# Shaping a minibinder for a deazaflavin-dependent oxidoreductase

The target is a bacterial deazaflavin-dependent oxidoreductase of the nitroreductase family.

Target sequence: MQWNPILANVVRGVTRLHATLYRVVGGKGLLGKNTLIVTTRGRKTGREVPTPLLYIAEGERLYIVASFGGSDTPPHWYRNLLVHPDVKVELGGATRGYRARSLNPEEAAPLWPKLKAMYPPYDSYQKKTTRVIPIVELSPL

Starting binder: QFGALFIDMLREIVRSPKAMRKAARSREVQEPLEELMEALPEDDDDDEELRDALRDFRRVFKAEYARYRQ

Here is the predicted structure of the unmutated complex.
């Protein structure tokens, strides 16, 4: 799956409507999973870009996955946070600042069993691509 | 494949009258919904499941939304 203007518009529309429904209907796990909204700053535009994502928590740290459904192309939010690692996280109706860090493989390895237990499709996403699917650690600011 | 979490959320809302009422009472949902529907290609097989989920959501949403206009 390659970025083009049509895909970019669809992804933007999905992201916007998803975040709107999450906020309006209820975000505290109401819609079936551990979901948060991360807001990254666009690496080219500087525009804030909210994205709903699954997460797991260990202590105060949160972990999200840049799988993009098993695509060979990373999602824009991942590329954005590599440039602008201070992000906003909306969770349970509250928004707070976090520092994002992409984990190396050794750091990511012990988290994968927990992530796959929470969301089994991650296992098939890894099989669909040769890209190393990153885990991103979010630490409170 | 793309948007599986979003599709699941749409289907949960469609199946929950309480959730659908919350969505329909909001003034924030209709514009993003219509913009996304316009952005979808009509004949793209990659988007078929997403388009079906959105069409179902929109149908139930519009019925509930009309109640709050009267």
């Amino acid at each position: 799956m390659q970025w083009n203007p049509i895909l970019a518009n669809v992804v933007r529309g999905v992201t916007r409507l998803h975040a709107t429904l999450y906020r309006v209907v209820g975000g505290k796990g109401l819609l079936g999973k551990n979901t948060l909204i991360v807001t990254t700053r666009g690496r080219k535009t500087g525009r804030e870009v909210p994205t709903p994502l699954l997460y797991i928590a260990e202590g105060e740290r949160l972990y999200i996955v840049a799988s993009f459904g098993g695509s060979d192309t990373p999602p824009h939010w991942y590329r954005n946070l590599l440039v602008h690692p201070d992000v906003k996280v909306e969770l349970g109706g509250a928004t707070r600042g976090y520092r994002a860090r992409s984990l190396n493989p050794e750091e990511a390895a012990p988290l994968w069993p927990k992530l796959k237990a929470m969301y089994p499709p991650y296992d098939s996403y890894q099989k669909k691509t040769t890209r190393v699917i990153p885990i991103v650690e979010l630490s409170p600011l | 494949q793309f948007g599986a979490l979003f599709i699941d959320m749409l289907r949960e809302i469609v199946r929950s009258p309480k959730a659908m009422r919350k969505a329909a009472r909001s003034r924030e949902v209709q514009e993003p919904l219509e913009e996304l529907m316009e952005a979808l290609p009509e004949d793209d097989d990659d988007d078929e499941e997403l388009r079906d989920a959105l069409r179902d959501f929109r149908r139930v949403f519009k019925a509930e939304y009309a109640r709050y206009r009267q």

Every structure and binding outcome described here is computed, and none is measured.

## Helix 3 and the binder's N-terminal end

What does D43Y do in the binder's helix 3?

Result: The modelled interface improves, and this mutant replaces the starting design as the reference, the best design so far. D43 has no lasting contact, whereas tyrosine lies against the target's I6, L7 and V10. A ring probably suits this nonpolar patch better than a carboxylate, even though the binder's L40 and P41 lose their contacts there.

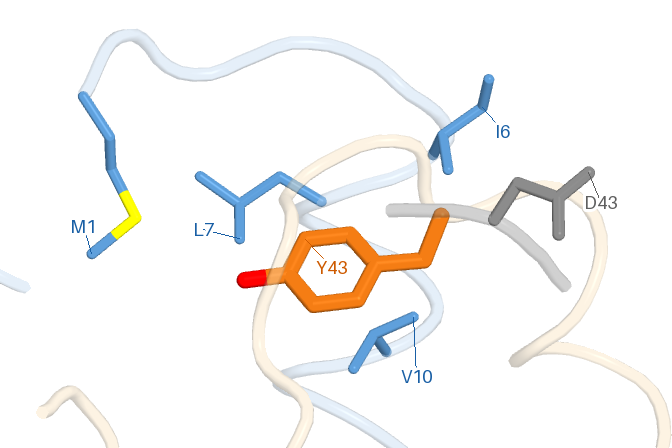
D43Y beside target M1, I6, L7 and V10, with the old binder overlaid on the new pose; old side chains are gray, new ones orange and target residues blue. Only one of the repeated predictions is pictured each time, with dashes for its possible hydrogen bonds; the description keeps to bonds found in a majority of the models.

How does F2P+M9T+L36A fare, spanning the N-terminal loop and helices 1 and 3?

Result: It is predicted to bind far worse and is dropped. Of the target's M1, V11, V14 and F68, which F2 touches, proline keeps only V14. T9 and A36 merely graze the target, where M9 covers its H18 and L21 and L36 its V10, G13 and V14. Lost nonpolar packing is a likely cause, but no single change can be blamed.

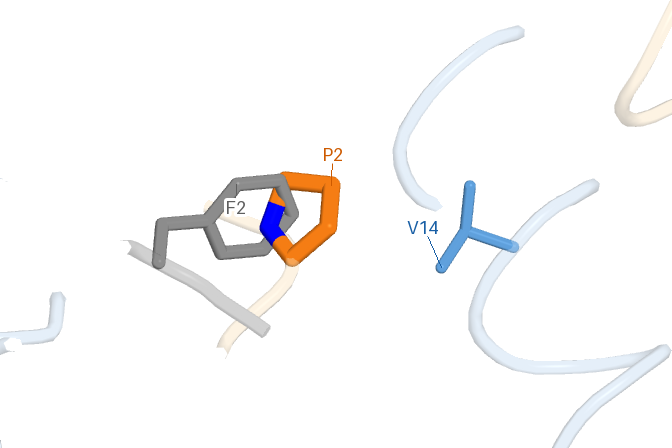
F2P near target V14, with the old binder overlaid on the new pose.

What happens with F6S in helix 1?

Result: The modelled interface deteriorates, so F6 stays. Its ring rests on the target's V14, L17 and H18, while serine offers only a hydrogen bond to H18. That bond apparently cannot replace the buried surface.

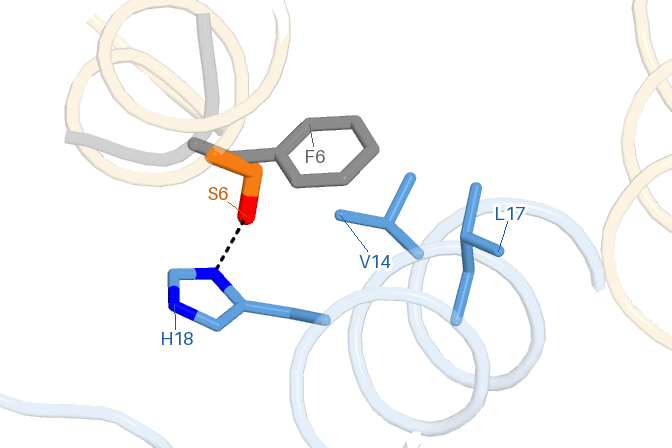
F6S with target V14, L17 and H18.

What about G3F+A4G+L5F, where the loop enters helix 1?

Result: This mutant is predicted to bind better and becomes the reference. Glycine 3 has no stable contact, but F3 covers the target's V10, V11 and V14. L5 touches the target's H18 and L54; F5 adds L31, T35 and L53, plus a backbone hydrogen bond to Y119. Position 4 only brushes the target either way. The added packing plausibly helps, though the changes cannot be credited separately.

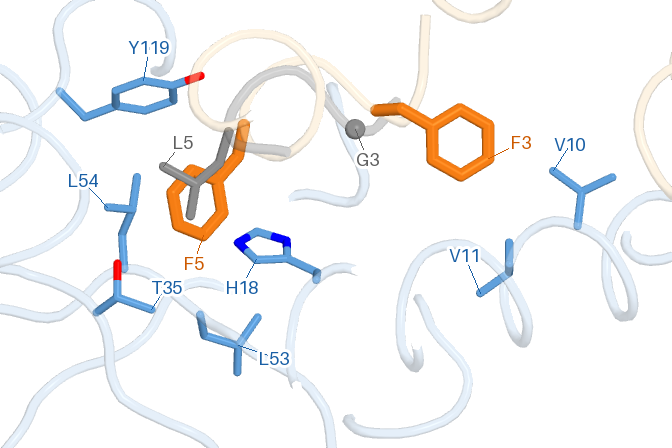
L5F and G3F among target V10, V11, H18, T35, L53, L54 and Y119.

## The binder's acidic side chains

What is the effect of D8E+E35A+L54E, in helices 1, 3 and 4?

Result: The changes are predicted to weaken binding greatly and are discarded. No reliable pose emerges, so only the old contacts offer clues. D8 touches the target's L31 and hydrogen-bonds to its Y119, E35 forms a salt bridge with its R16, and the binder's L54 hardly reaches it. Alanine cannot make that bridge, which is one possible cause.

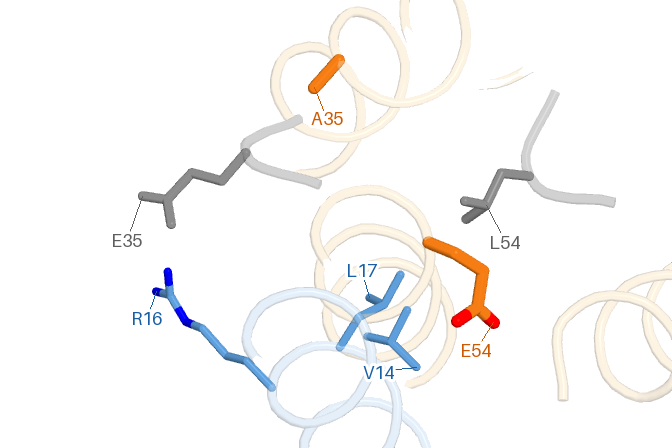
E35A and L54E near target V14, R16 and L17, with the mutant overlaid on the earlier pose.

And E35K on its own?

Result: Predicted binding is again far worse, with no trustworthy pose, and E35 is retained. Lysine would put a positive charge beside the target's positive R16. Since both replacements remove the acid, the salt bridge seems important.

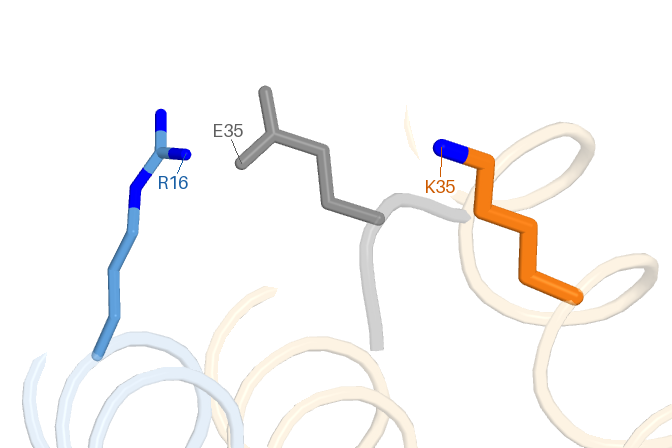
E35K beside target R16, with the mutant overlaid on the earlier pose.

## Helix 1 and its partner helices

How does F5Y+A23G behave, in helices 1 and 2?

Result: The modelled interface deteriorates sharply, and the reference stands. Y5 keeps the target's H18 and hydrogen-bonds to T35 and the L30 backbone, but gives up the rest of F5's contacts. Position 23 only skims the target before and after. The hydroxyl may pull the ring out of place, or glycine may loosen helix 2.

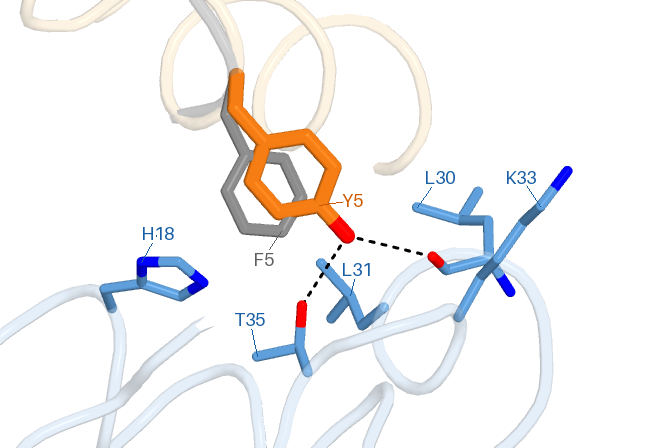
F5Y with target H18, L30, L31, K33 and T35, the old binder overlaid on the new pose.

What comes of F5P+A19L+V60E, in helices 1, 2 and 4?

Result: Predicted binding is about the same, and the changes are not adopted. P5 packs against just the target's L54 and Y119, L19 meets its V25 more fully than alanine does, and position 60 stays clear. L19 may compensate, or F5's broad contact may matter less than it appears.

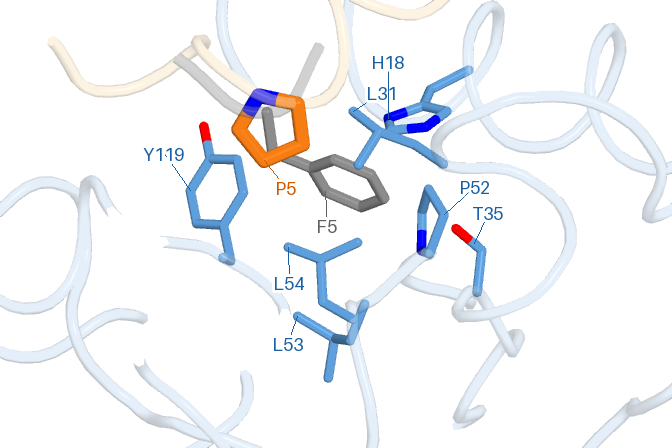
F5P with target H18, L31, T35, P52, L53, L54 and Y119.

Where does F6L+A19F lead?

Result: The pair is predicted to bind much worse and is set aside. L6 touches the same target residues as F6, and F19 settles on the target's V25, while the binder's F5 loses target T35 and Y119. These contacts do not readily explain so large a fall. Leucine may fill the site less well, or F19 may be too bulky.

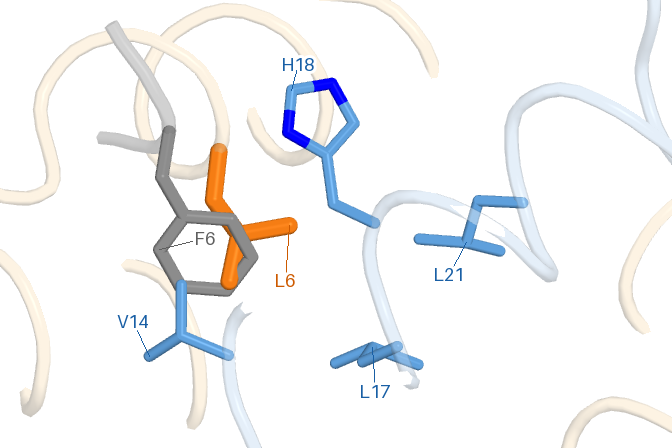
F6L with target V14, L17, H18 and L21.

What does F6E+A19Q+E28A do?

Result: It is predicted to weaken binding, so the reference is unchanged. E6 retains the target's V14 and H18 and hydrogen-bonds to the latter, but loses L17. Q19 rests on the target's V25, and loop position 28 remains marginal. As with serine, a polar group at position 6 looks a poor substitute for the ring, though the other changes may contribute.

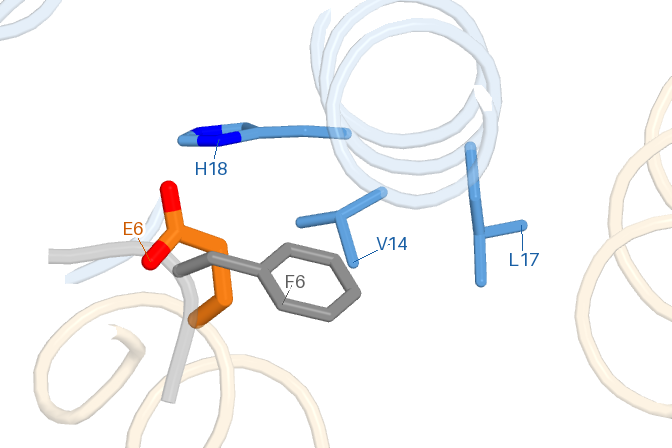
F6E with target V14, L17 and H18.

How does F6Y+S26A+L36Q turn out, across helices 1 to 3?

Result: The modelled interface deteriorates severely, and none of the changes is kept. There is no dependable pose to inspect. In the reference, F6 and L36 both cover the target's V14, and S26 touches its V24. Adding polar groups at both 6 and 36 could spoil that shared nonpolar site.

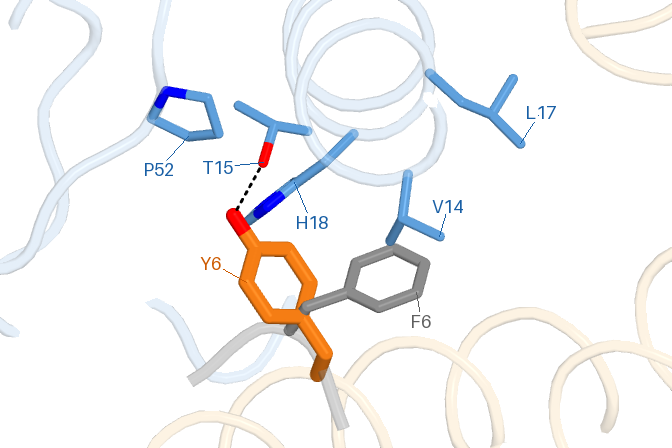
F6Y with target V14, T15, L17, H18 and P52.

What follows from D8A+K22Q, in helices 1 and 2?

Result: Predicted binding hardly moves, and the reference stays. A8 loses the target's L31 and the hydrogen bond to Y119. Q22 still leans on the target's V25 but lacks lysine's hydrogen bond to its backbone. Both bonds appear dispensable, perhaps because water can satisfy the same groups.

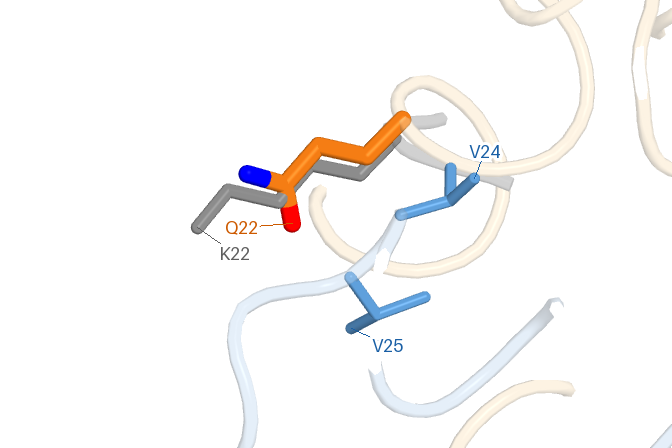
K22Q with target V24 and V25.

What does F2P+M9T do on the current reference?

Result: The pair is predicted to strengthen binding and is carried forward. P2 keeps the target's M1 and F68 while losing S71. T9 gives up the target's L21, but hydrogen-bonds to H18 and packs against H18 and L31.

These same changes fare badly with L36A, which casts suspicion on that alanine. The background also differs, however: F3 now covers the target's V11 and V14, which may make a ring at position 2 unnecessary.

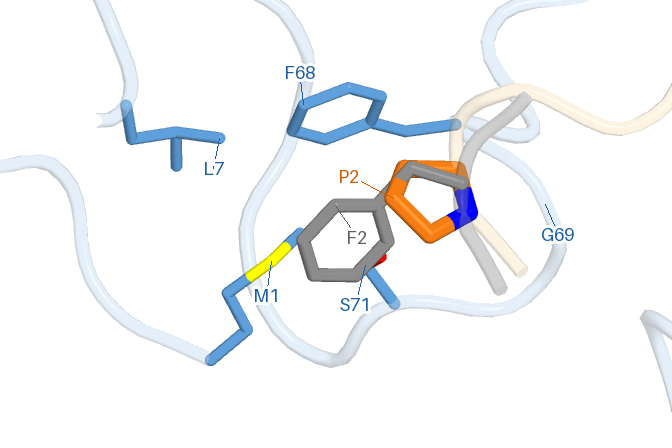
F2P with target M1, L7, F68, G69 and S71.

## Helices 2 and 3 along the target's N-terminal helix

Does Y43F make a difference?

Result: The modelled interface is essentially unchanged, and Y43 remains. Phenylalanine covers the same target residues, I6, L7 and V10, suggesting that the ring matters and the hydroxyl does not.

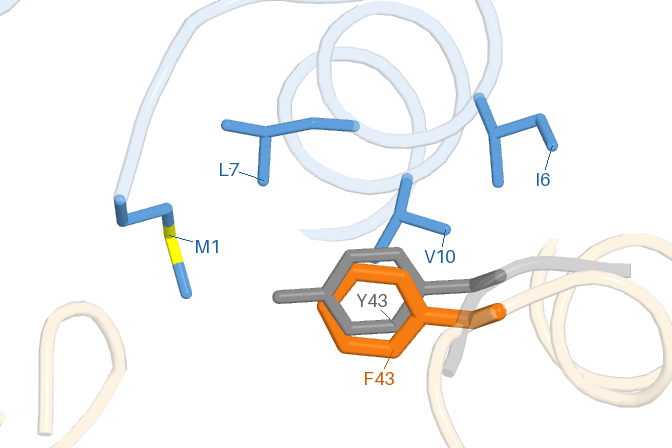
Y43F with target M1, I6, L7 and V10.

How does D8F+V29F+P32D perform, in helices 1 and 3?

Result: This mutant is predicted to bind worse and is left behind. F8 loses the hydrogen bond to the target's Y119 and finds no replacement. F29 adds target L17 and T20 to valine's L21, and D32 keeps proline's contacts with target R16 and L17 while hydrogen-bonding to T20. Meanwhile, the binder's E31 loses its salt bridge with R16. That loss, or a charge beside L17, may outweigh the new contacts.

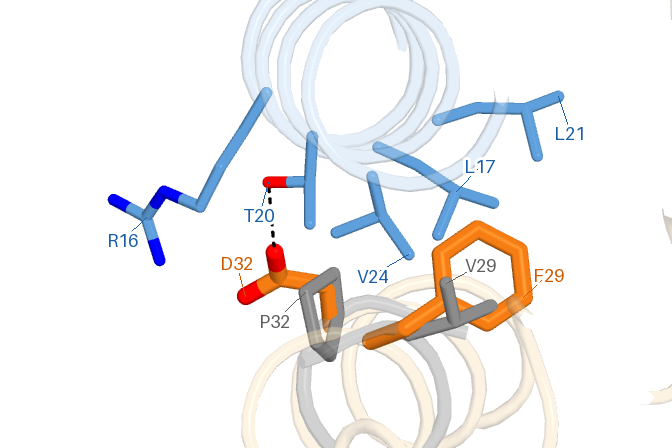
P32D and V29F with target R16, L17, T20, L21 and V24.

What happens with L36D alone?

Result: Binding is predicted to weaken greatly, so L36 is kept. The pose shifts, and aspartate leaves leucine's place on the target's G13 and V14 to lie against R16 and L17, forming a salt bridge with R16. Together with the alanine and glutamine mutants, this suggests that position 36 needs a sizeable nonpolar side chain.

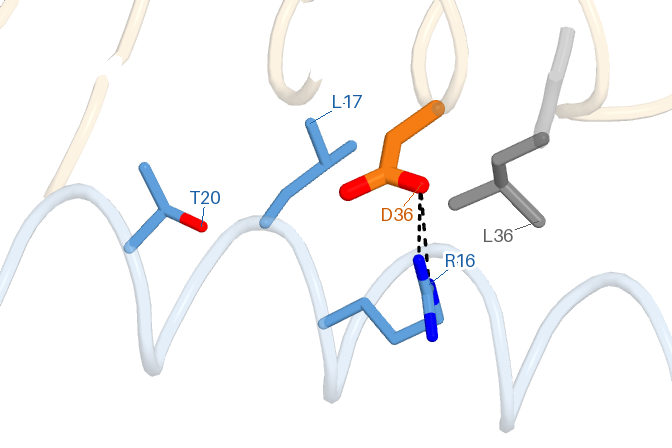
L36D with target R16, L17 and T20, the old binder overlaid on the new pose.

What is the effect of A23V in helix 2?

Result: The mutant is predicted to bind about as well and is not adopted. Alanine grazes the target's L21, V24 and V25, while valine packs against L21. Contacts from helix 1 to the target's L30 and L31 rearrange, with no evident net benefit.

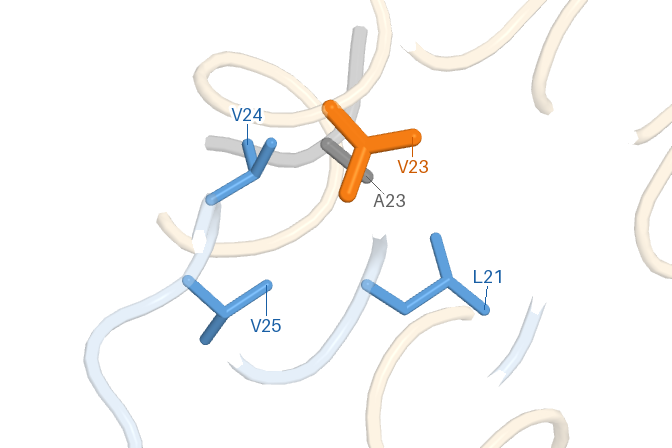
A23V with target L21, V24 and V25.

## The whole interface

Which design comes out best?

The best carries F2P+G3F+A4G+L5F+M9T+D43Y. It has a confidently modelled interface and is predicted to bind far better than the starting design.

Final binder: QPFGFFIDTLREIVRSPKAMRKAARSREVQEPLEELMEALPEYDDDDEELRDALRDFRRVFKAEYARYRQ

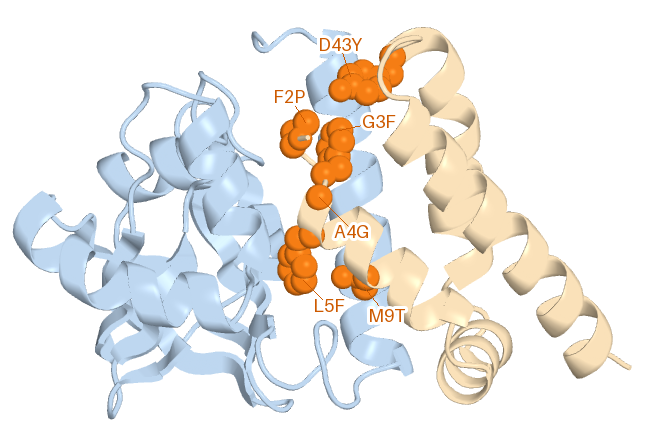
The final complex, with the target pale blue, the binder pale orange and side chains that differ from the start as orange spheres.

What does this target want from a binder?

The predictions favor nonpolar cover along the target's N-terminal helix. The clearest support is for an aromatic ring at binder position 43 over target I6, L7 and V10, phenylalanine at 6 over V14, L17 and H18, and leucine at 36 over G13 and V14. They also favor an acid at 35, paired with the target's R16.

Binder F3 and F5 extend the packing, and P2 with T9 suits that background, although these changes are supported only in groups. The hydrogen bonds from binder D8 and K22 and the hydroxyl of Y43 appear optional.

The predictions argue against small or polar side chains at 6 and 36, and against a positive charge at 35. In these models, a new hydrogen bond or salt bridge does not make up for lost nonpolar packing at 6 or 36.